Engineer: The target is a rhodanese domain-containing protein from Eggerthellales. Its site is a patch of loops bordered by helices and strands, and the binder is an antibody Fv.

Target: MAAQIVDAQFVRSHIGKLPIIDVRPAELYDEGHIPTAINVCVADFDRYGAEEADEFSKECRRHAFTEECPIIVYCQVGRHAKQACDLLEAEGYQHLYLYLGSFDDWASDPENPIEK

Starting Fv: VH: QVQLQESGPGLVKPSETLSLTCTVSGGSISSDVYIWGWIRQPPGKGLEWIGSIFHSGKTSYNPSLKSRVTISVDTSKNQFSLKMNSMTAADTAVYYCARLDFSIIYRGRRLFVMSFAYWGQGTLVTVSS VL: QSALTQPPSVSGAPGQRVAISCTGSSANFGPGNFIHWYQQLPRTAPKLLIYGNDQRPSGVPDRFSGSQSGTSASLVITGLQPEDEADYFCQSTDRRLRAKVFGTGTKVTVL

Structure prediction before any mutation:
Amino acid sequence: MAAQIVDAQFVRSHIGKLPIIDVRPAELYDEGHIPTAINVCVADFDRYGAEEADEFSKECRRHAFTEECPIIVYCQVGRHAKQACDLLEAEGYQHLYLYLGSFDDWASDPENPIEK
Amino acid sequence: QVQLQESGPGLVKPSETLSLTCTVSGGSISSDVYIWGWIRQPPGKGLEWIGSIFHSGKTSYNPSLKSRVTISVDTSKNQFSLKMNSMTAADTAVYYCARLDFSIIYRGRRLFVMSFAYWGQGTLVTVSS
Amino acid sequence: QSALTQPPSVSGAPGQRVAISCTGSSANFGPGNFIHWYQQLPRTAPKLLIYGNDQRPSGVPDRFSGSQSGTSASLVITGLQPEDEADYFCQSTDRRLRAKVFGTGTKVTVL
């Protein structure tokens, strides 16, 4: 099943309730991220195959994100988050929420909290 | 506070299908993102996970029971249900519904864990031969 | 399908310390895989007692503590009280089977 697309309101209402994965480079995560988000970076989204999907899934499991977990995934603008969801889906993750607007959308609203 | 209540028949004949419903109150299956589960306990014995369902209708089943179990959700009624085919005396048990919650813990970093935080009171199902 | 192994029973006098082991395989333990504990008082539903190896939900007294190392976990009750007489179950995920698994259960008796 394809990832369910969600908006900032959904993400805001689930901070502290659902796992949130930030797939941006660590430098961007460190400058500001969605509260409670955990950084899980993918080295090269454009060249990923089945082996890289397995490695990404293993990194997620180190953060206790398992296949049954509902997980919100975001990046800077949405493209890499979509690719990350595709990798996780291939590894059997069943309940993915794609925050397509991602951090650009989040940061555009000054009422949205940002954690450093 | 969320509450879970099992309902259904207490007696099932061998070879027939068990049908149980869990009614959720104090919370919403559709708007509160959790995983909803069925667990059973034969009298005087341990707990066995039967399966779980997400509000989307996606399910996970215990492999040992998968061939005869169906779990479904009806978000409009705020309920989820268990059907188990081909009941035998070995299936006599207290049947519980439960909610699987996420919690944040810290081990030098944030980690997310799932646990069965809320349980119904259980309903005894006897399979009489 | 194998369960997590627990001793069938442990006992202690009021005020004493009891410990309950929970052992399994690498499929039940490892990175991102946690042990949870449930208390089941007589004729009641199980109640979450410890999650994430060692975390207490609100309302659980601090005389209950949990730990995990290798393929083993432990629940410790200090200052044992009569109301602690119950069955205790550990629980994890079997990653090979992709199934939730419970321990065999331990009856705690308060003498």
């Amino acid at each position: 099943m394809a990832a369910q697309i969600v908006d900032a309101q959904f993400v805001r209402s689930h901070i502290g309730k659902l796992p949130i994965i930030d797939v941006r480079p660590a430098e961007l995560y460190d400058e500001g991220h969605i509260p409670t988000a955990i950084n899980v970076c993918v080295a090269d989204f454009d060249r990923y195959g089945a082996e890289e999907a397995d490695e990404f899934s293993k990194e997620c499991r180190r953060h206790a994100f398992t296949e049954e977990c509902p997980i919100i995934v975001y990046c800077q603008v949405g493209r890499h988050a979509k690719q990350a969801c595709d990798l996780l889906e291939a590894e059997g993750y069943q309940h993915l929420y794609l925050y397509l607007g991602s951090f650009d959308d989040w940061a555009s609203d000054p009422e949205n909290p940002i954690e450093k | 506070q969320v509450q879970l209540q099992e309902s259904g028949p207490g007696l099932v004949k061998p070879s027939e299908t068990l049908s149980l419903t869990c009614t959720v109150s104090g919370g919403s299956i559709s708007s509160d993102v959790y995983i909803w589960g069925w667990i059973r306990q034969p009298p005087g014995k341990g707990l066995e996970w039967i399966g779980s369902i997400f509000h989307s209708g996606k399910t996970s089943y215990n492999p040992s029971l998968k061939s005869r179990v169906t779990i479904s959700v009806d978000t409009s009624k705020n309920q989820f249900s268990l059907k188990m085919n081909s009941m035998t005396a070995a299936d006599t048990a207290v049947y519980y519904c439960a909610r699987l919650d996420f919690s944040i813990i810290y081990r030098g970093r944030r980690l997310f864990v799932m646990s069965f935080a809320y349980w119904g009171q259980g309903t005894l199902v006897t399979v009489s031969s | 399908q194998s369960a997590l192994t627990q001793p069938p029973s442990v006992s202690g006098a009021p005020g004493q310390r009891v410990a309950i082991s929970c052992t399994g395989s690498s499929a039940n333990f490892g990175p991102g895989n946690f042990i949870h504990w449930y208390q089941q008082l007589p004729r009641t539903a199980p109640k979450l007692l410890i999650y994430g190896n060692d975390q207490r939900p609100s309302g659980v007294p601090d005389r209950f503590s949990g730990s995990q190392s290798g393929t083993s976990a432990s629940l410790v009750i200090t200052g044992l009280q009569p109301e602690d007489e119950a069955d205790y179950f550990c629980q994890s995920t079997d990653r090979r089977l992709r199934a939730k698994v419970f321990g065999t259960g331990t009856k705690v008796t308060v003498l």

Analyst: All structures and binding effects here are computed predictions, not measurements. H: and L: mark the binder's heavy and light chains, each numbered sequentially, and unprefixed residues are the target's. Initially, CDR-H3 lies across L18, P19, T36, H63 and C69, the other heavy loops reach F10, P70, H95 and Y97, and L:K100 forms a salt bridge with E68.

Engineer: Would H:M114->R, in CDR-H3, be expected to raise or lower binding?

Analyst: Raise it, by the prediction, so this mutant becomes the incumbent, the design that further substitutions build on. Arginine rests against C69 as methionine does. Elsewhere, H:D32 gains contact with F10 and a hydrogen bond to Y97, and the H:T59 backbone bonds to Q94, while H:V33 eases away from H14, L18 and P70. A positive charge may suit nearby E68, although no salt bridge appears.

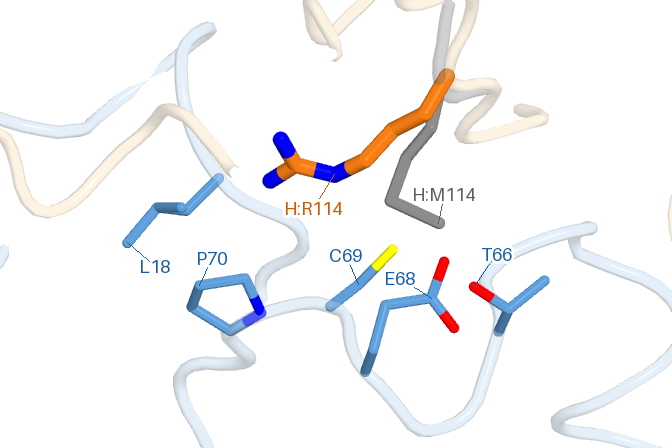
H:M114->R near E68 and C69, with the old side chain gray, the new one orange and target residues blue. Only one of the repeated predictions is pictured each time, with dashes for its possible hydrogen bonds; only those that persist from model to model count as bonds in the text.

Engineer: Is H:R109->Y/H:L111->T/L:R95->K a predicted improvement or a regression?

Analyst: A large regression in predicted binding. In CDR-H3, tyrosine lies against R62 and H63 but lacks arginine's salt bridge to E59 and hydrogen bond to H63. Threonine keeps leucine's contact with H63. In CDR-L3, lysine loses arginine's bond to the A64 backbone. The missing polar interactions could explain the drop, but no single substitution can be blamed.

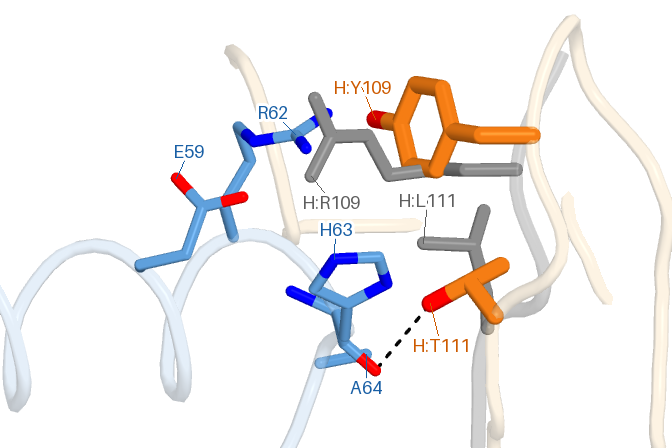
H:R109->Y/H:L111->T beside E59, R62 and H63.

Engineer: Is H:R110->G modelled as a tighter or a looser binder than the incumbent?

Analyst: Much looser, as modelled. This CDR-H3 arginine contacts T36, pairs with E115 and bonds through its backbone to H63. With glycine, the Fv has no reliable placement on the target. Losing the side chain and making the loop more flexible may both matter in this background.

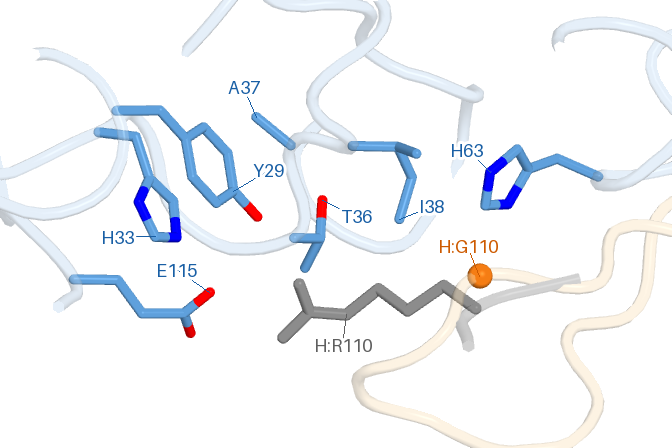
H:R110->G with T36, H63 and E115.

Engineer: Would H:L111->T alone strengthen the predicted grip?

Analyst: No, the computed grip weakens greatly. Leucine sits against H63, whereas the shorter, more polar threonine only grazes it. Poorer cover of the histidine ring is a plausible cause in this loop, and a regained contact between H:V33 and L18 does not compensate.

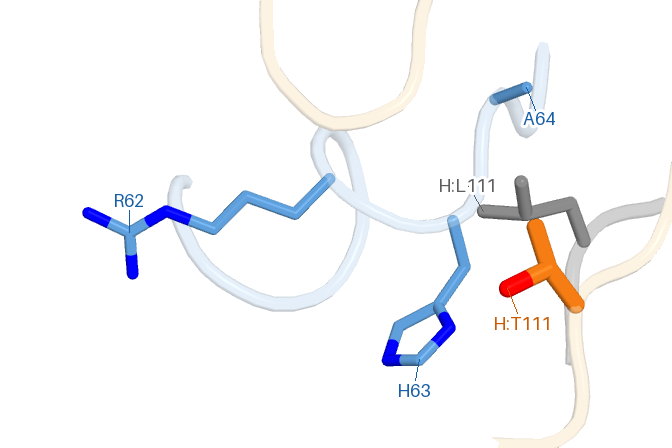
H:L111->T beside R62, H63 and A64.

Engineer: Does H:V33->I/H:R110->G/L:R95->W improve predicted binding?

Analyst: No, it is predicted to be far worse. In the incumbent, H:V33 of CDR-H1 brushes H14, K17 and L18, H:R110 pairs with E115, and L:R95 bonds to A64. The mutant's placement is too uncertain to describe new contacts. The glycine is damaging enough alone, so this says little about the other two substitutions.

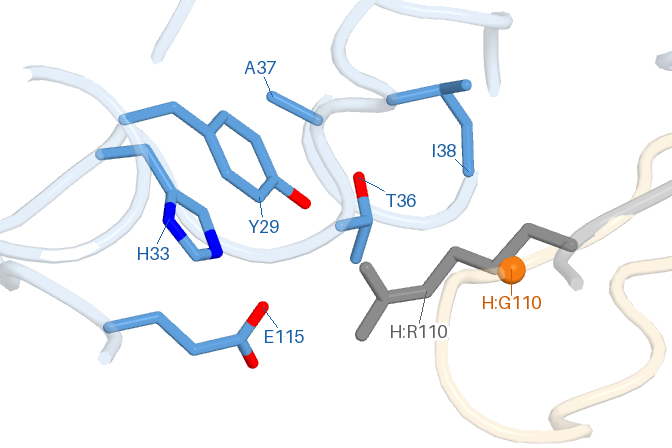
H:R110->G near T36, I38 and E115.

Engineer: Would H:R114->L be expected to raise or lower binding?

Analyst: Lower it sharply, according to the prediction. Leucine still meets C69, but the interactions that H:D32 and H:T59 gain with arginine disappear, and H:V33 settles against F10, H14 and L18. Both nonpolar residues fare worse than arginine, which suggests that its charge or reach helps seat the neighbouring loops.

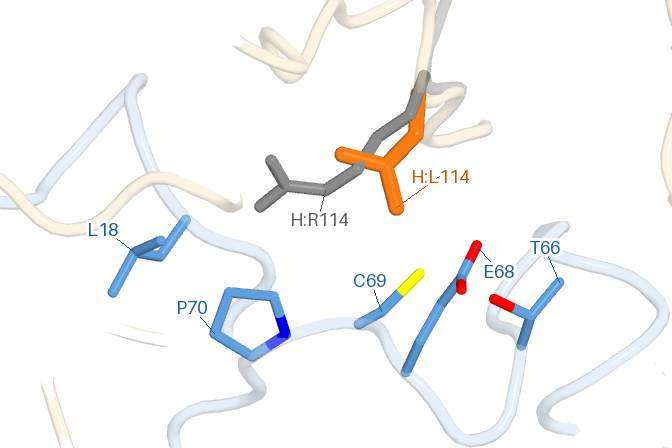
H:R114->L near E68, C69 and P70.

Engineer: Is H:D32->T/H:F54->L/H:F102->Y a computed improvement or a regression?

Analyst: A severe computed regression. It alters all three heavy loops: H:D32 bonds to Y97, H:F54 lies against P70 and H95, and H:F102 covers G16 through P19. No dependable bound structure emerges, so the contacts cannot show which change is responsible.

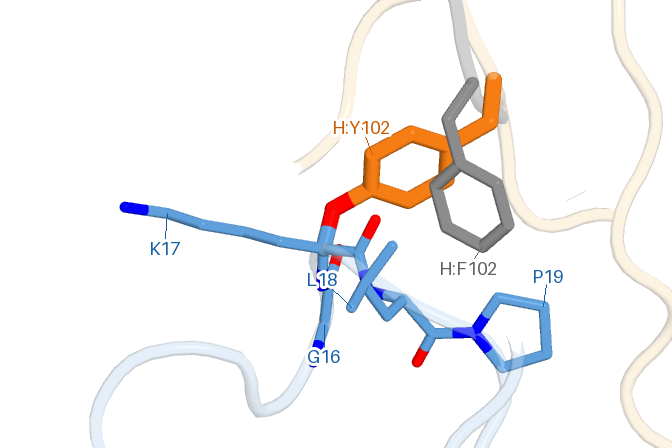
H:F102->Y beside G16, K17, L18 and P19.

Engineer: Is H:K58->S/H:F102->P/H:L111->T predicted to bind more tightly or more loosely?

Analyst: More tightly in the prediction, and all three substitutions carry forward. In CDR-H2, serine only skims Q94 and H95, where lysine leans on H95. Proline gives up phenylalanine's cover of G16 through P19, just brushing K17, while threonine holds the contact with H63. H:F112 loses its contact and backbone bond with H63 and gains G16 and L18. H:R110 adds a hydrogen bond to Y29, and H:T59 loses its bond to Q94. Since threonine alone is harmful, a rearranged CDR-H3 may be what accommodates it.

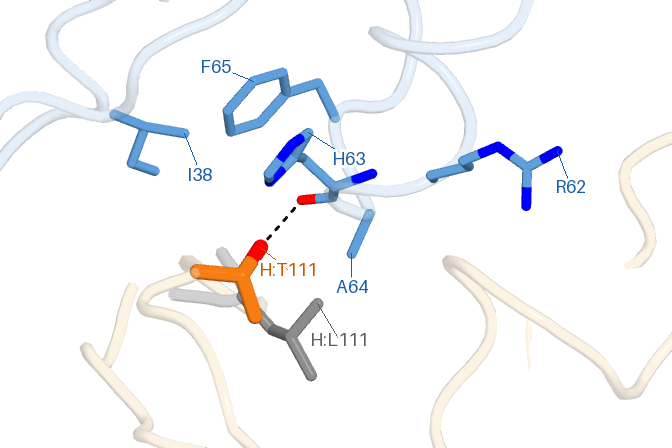
H:L111->T among I38, H63 and F65.

Engineer: Would H:G108->L/H:R110->G/H:F116->L strengthen the modelled grip?

Analyst: Yes, modelled binding strengthens, and this CDR-H3 mutant becomes the incumbent. H:L108 lightly touches H63, where glycine has no stable contact, and neither residue at H:116 engages the target. H:G110 gives up hydrogen bonds to Y29 and A37 and the E115 salt bridge, merely grazing T36, I38 and F65. Meanwhile, H:F112 recovers its backbone bond with H63. The contacts do not fully explain the gain, but the altered loop apparently tolerates a glycine that is costly in the earlier one.

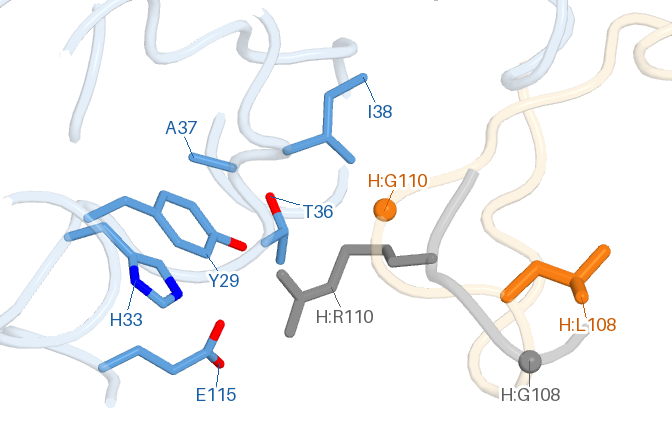
H:G108->L/H:R110->G with Y29, T36, I38 and E115.

Engineer: Does H:F54->A/H:S58->P/H:T111->I improve computed binding?

Analyst: No, computed binding worsens. Alanine loses the ring's packing against P70 and H95, although proline makes fuller contact than serine, meeting M1, E68, Q94 and H95. Isoleucine exchanges threonine's hydrogen bond to H63 for contact with I38, and the H:F112 backbone bond goes too. These losses seem to outweigh new bonds from H:S60 to E67 and from L:R98 to E91.

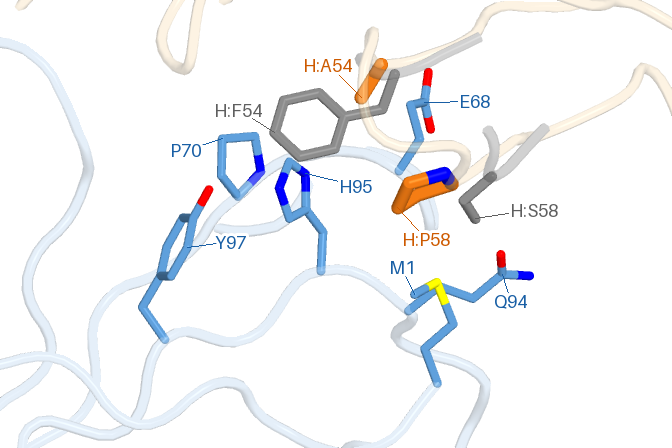
H:F54->A/H:S58->P near E68, P70, Q94 and H95.

Engineer: Would H:F54->L/H:G110->D/H:T111->I be expected to raise or lower binding?

Analyst: It is expected to lower it greatly. Leucine preserves the contacts with P70 and H95. Aspartate reaches T36 but puts a negative charge near E115. Isoleucine touches H63, yet both threonine's hydrogen bond and the H:F112 backbone bond to it are gone. Repulsion and lost bonds are plausible causes, though their effects cannot be separated.

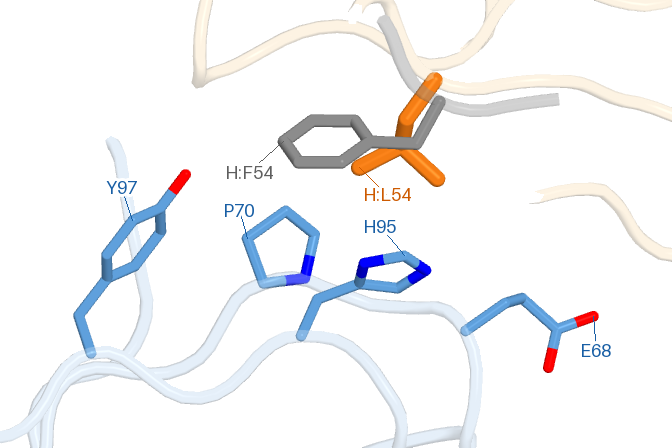
H:F54->L beside P70 and H95.

Engineer: Is H:D32->F a predicted improvement or a regression?

Analyst: A large predicted regression. In CDR-H1, phenylalanine contacts F10 and Y97 as aspartate does, but cannot keep the hydrogen bond to Y97. Despite its aromatic rings, this part of the target seems to prefer a polar partner.

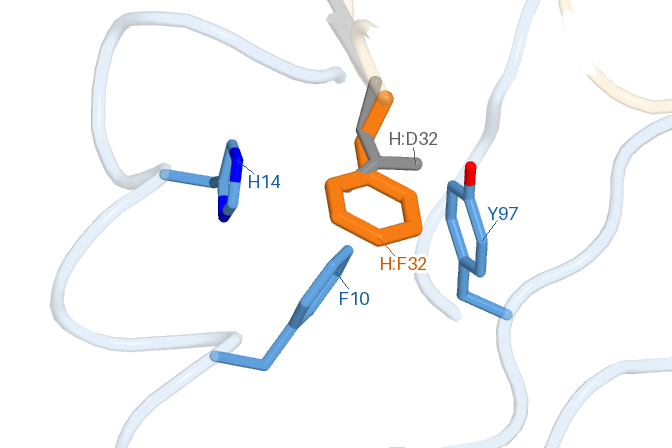
H:D32->F with F10, H14 and Y97.

Engineer: Is H:D32->S modelled as tighter or looser?

Analyst: Looser, as modelled. Serine keeps contact with F10 but hydrogen-bonds to H14 instead of Y97. The loss is milder than with phenylalanine, suggesting that a small polar group partly substitutes, while aspartate's longer, charged side chain suits Y97 better.

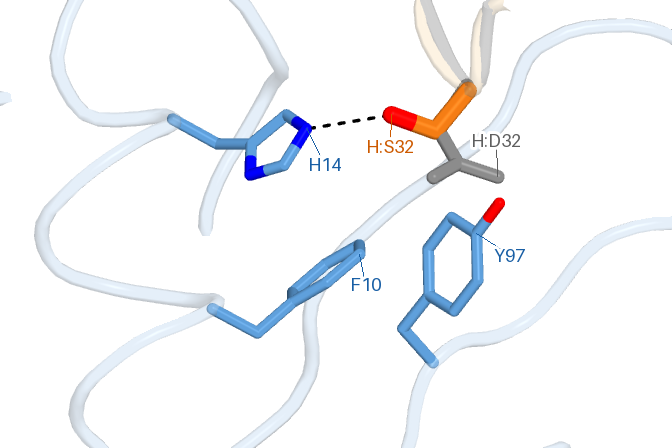
H:D32->S with F10, H14 and Y97.

Engineer: Would H:P102->V strengthen the predicted grip?

Analyst: No, the predicted grip weakens. Both residues only brush K17, and the mutant even adds contact between H:V33 and L18 and a salt bridge from H:R109 to E115. The contacts do not explain the loss, though proline's rigidity may help shape CDR-H3.

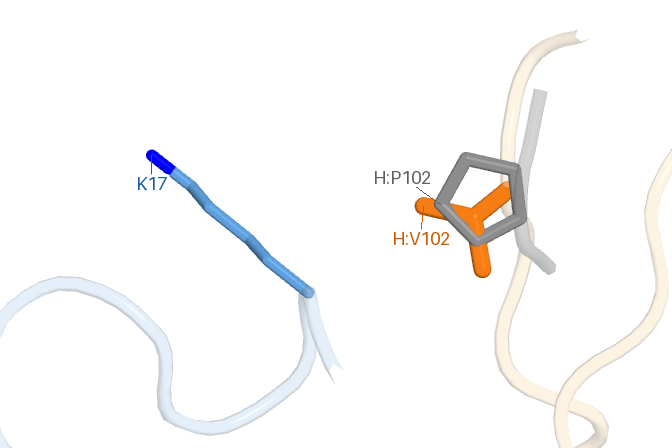
H:P102->V beside K17.

Engineer: Which design is best overall?

Analyst: The one carrying H:K58->S/H:F102->P/H:G108->L/H:R110->G/H:L111->T/H:M114->R/H:F116->L, with the light chain unchanged. It is predicted to bind far better than the start, and its interface is modelled with confidence.

Its sequence: VH: QVQLQESGPGLVKPSETLSLTCTVSGGSISSDVYIWGWIRQPPGKGLEWIGSIFHSGSTSYNPSLKSRVTISVDTSKNQFSLKMNSMTAADTAVYYCARLDPSIIYRLRGTFVRSLAYWGQGTLVTVSS VL: QSALTQPPSVSGAPGQRVAISCTGSSANFGPGNFIHWYQQLPRTAPKLLIYGNDQRPSGVPDRFSGSQSGTSASLVITGLQPEDEADYFCQSTDRRLRAKVFGTGTKVTVL

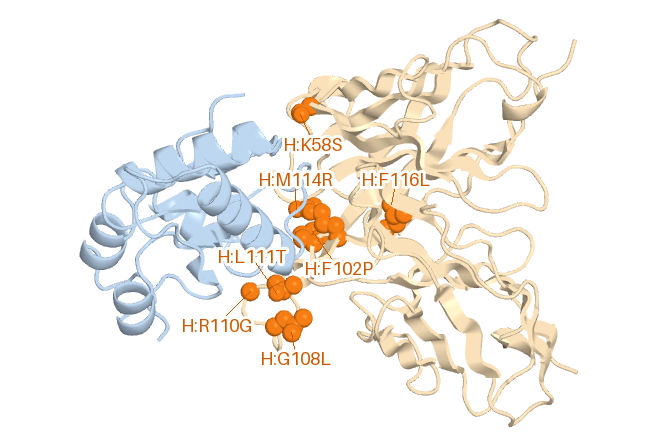
The whole final complex, with the target pale blue, the binder pale orange and side chains that differ from the start as orange spheres.

Engineer: What does this target want from a binder?

Analyst: The predictions most clearly favor aspartate at H:32, bonding to Y97, arginine at H:114, beside C69, and proline over valine at H:102. The favored interface also has H:F54 against P70 and H95, H:T111 hydrogen-bonded to H63, and H:F112 covering G16 through P19, though their separate contributions there are untested. L:R98 and L:K100 supply positive charges for E67 and E68.

The predictions argue against nonpolar residues at H:32 and H:114 and, less certainly, against a smaller residue at H:54, isoleucine at H:111 or an acid near E115. They also favor judging CDR-H3 as a whole, since H:G110 and H:T111 each harm predicted binding when introduced alone, yet both belong to the best design.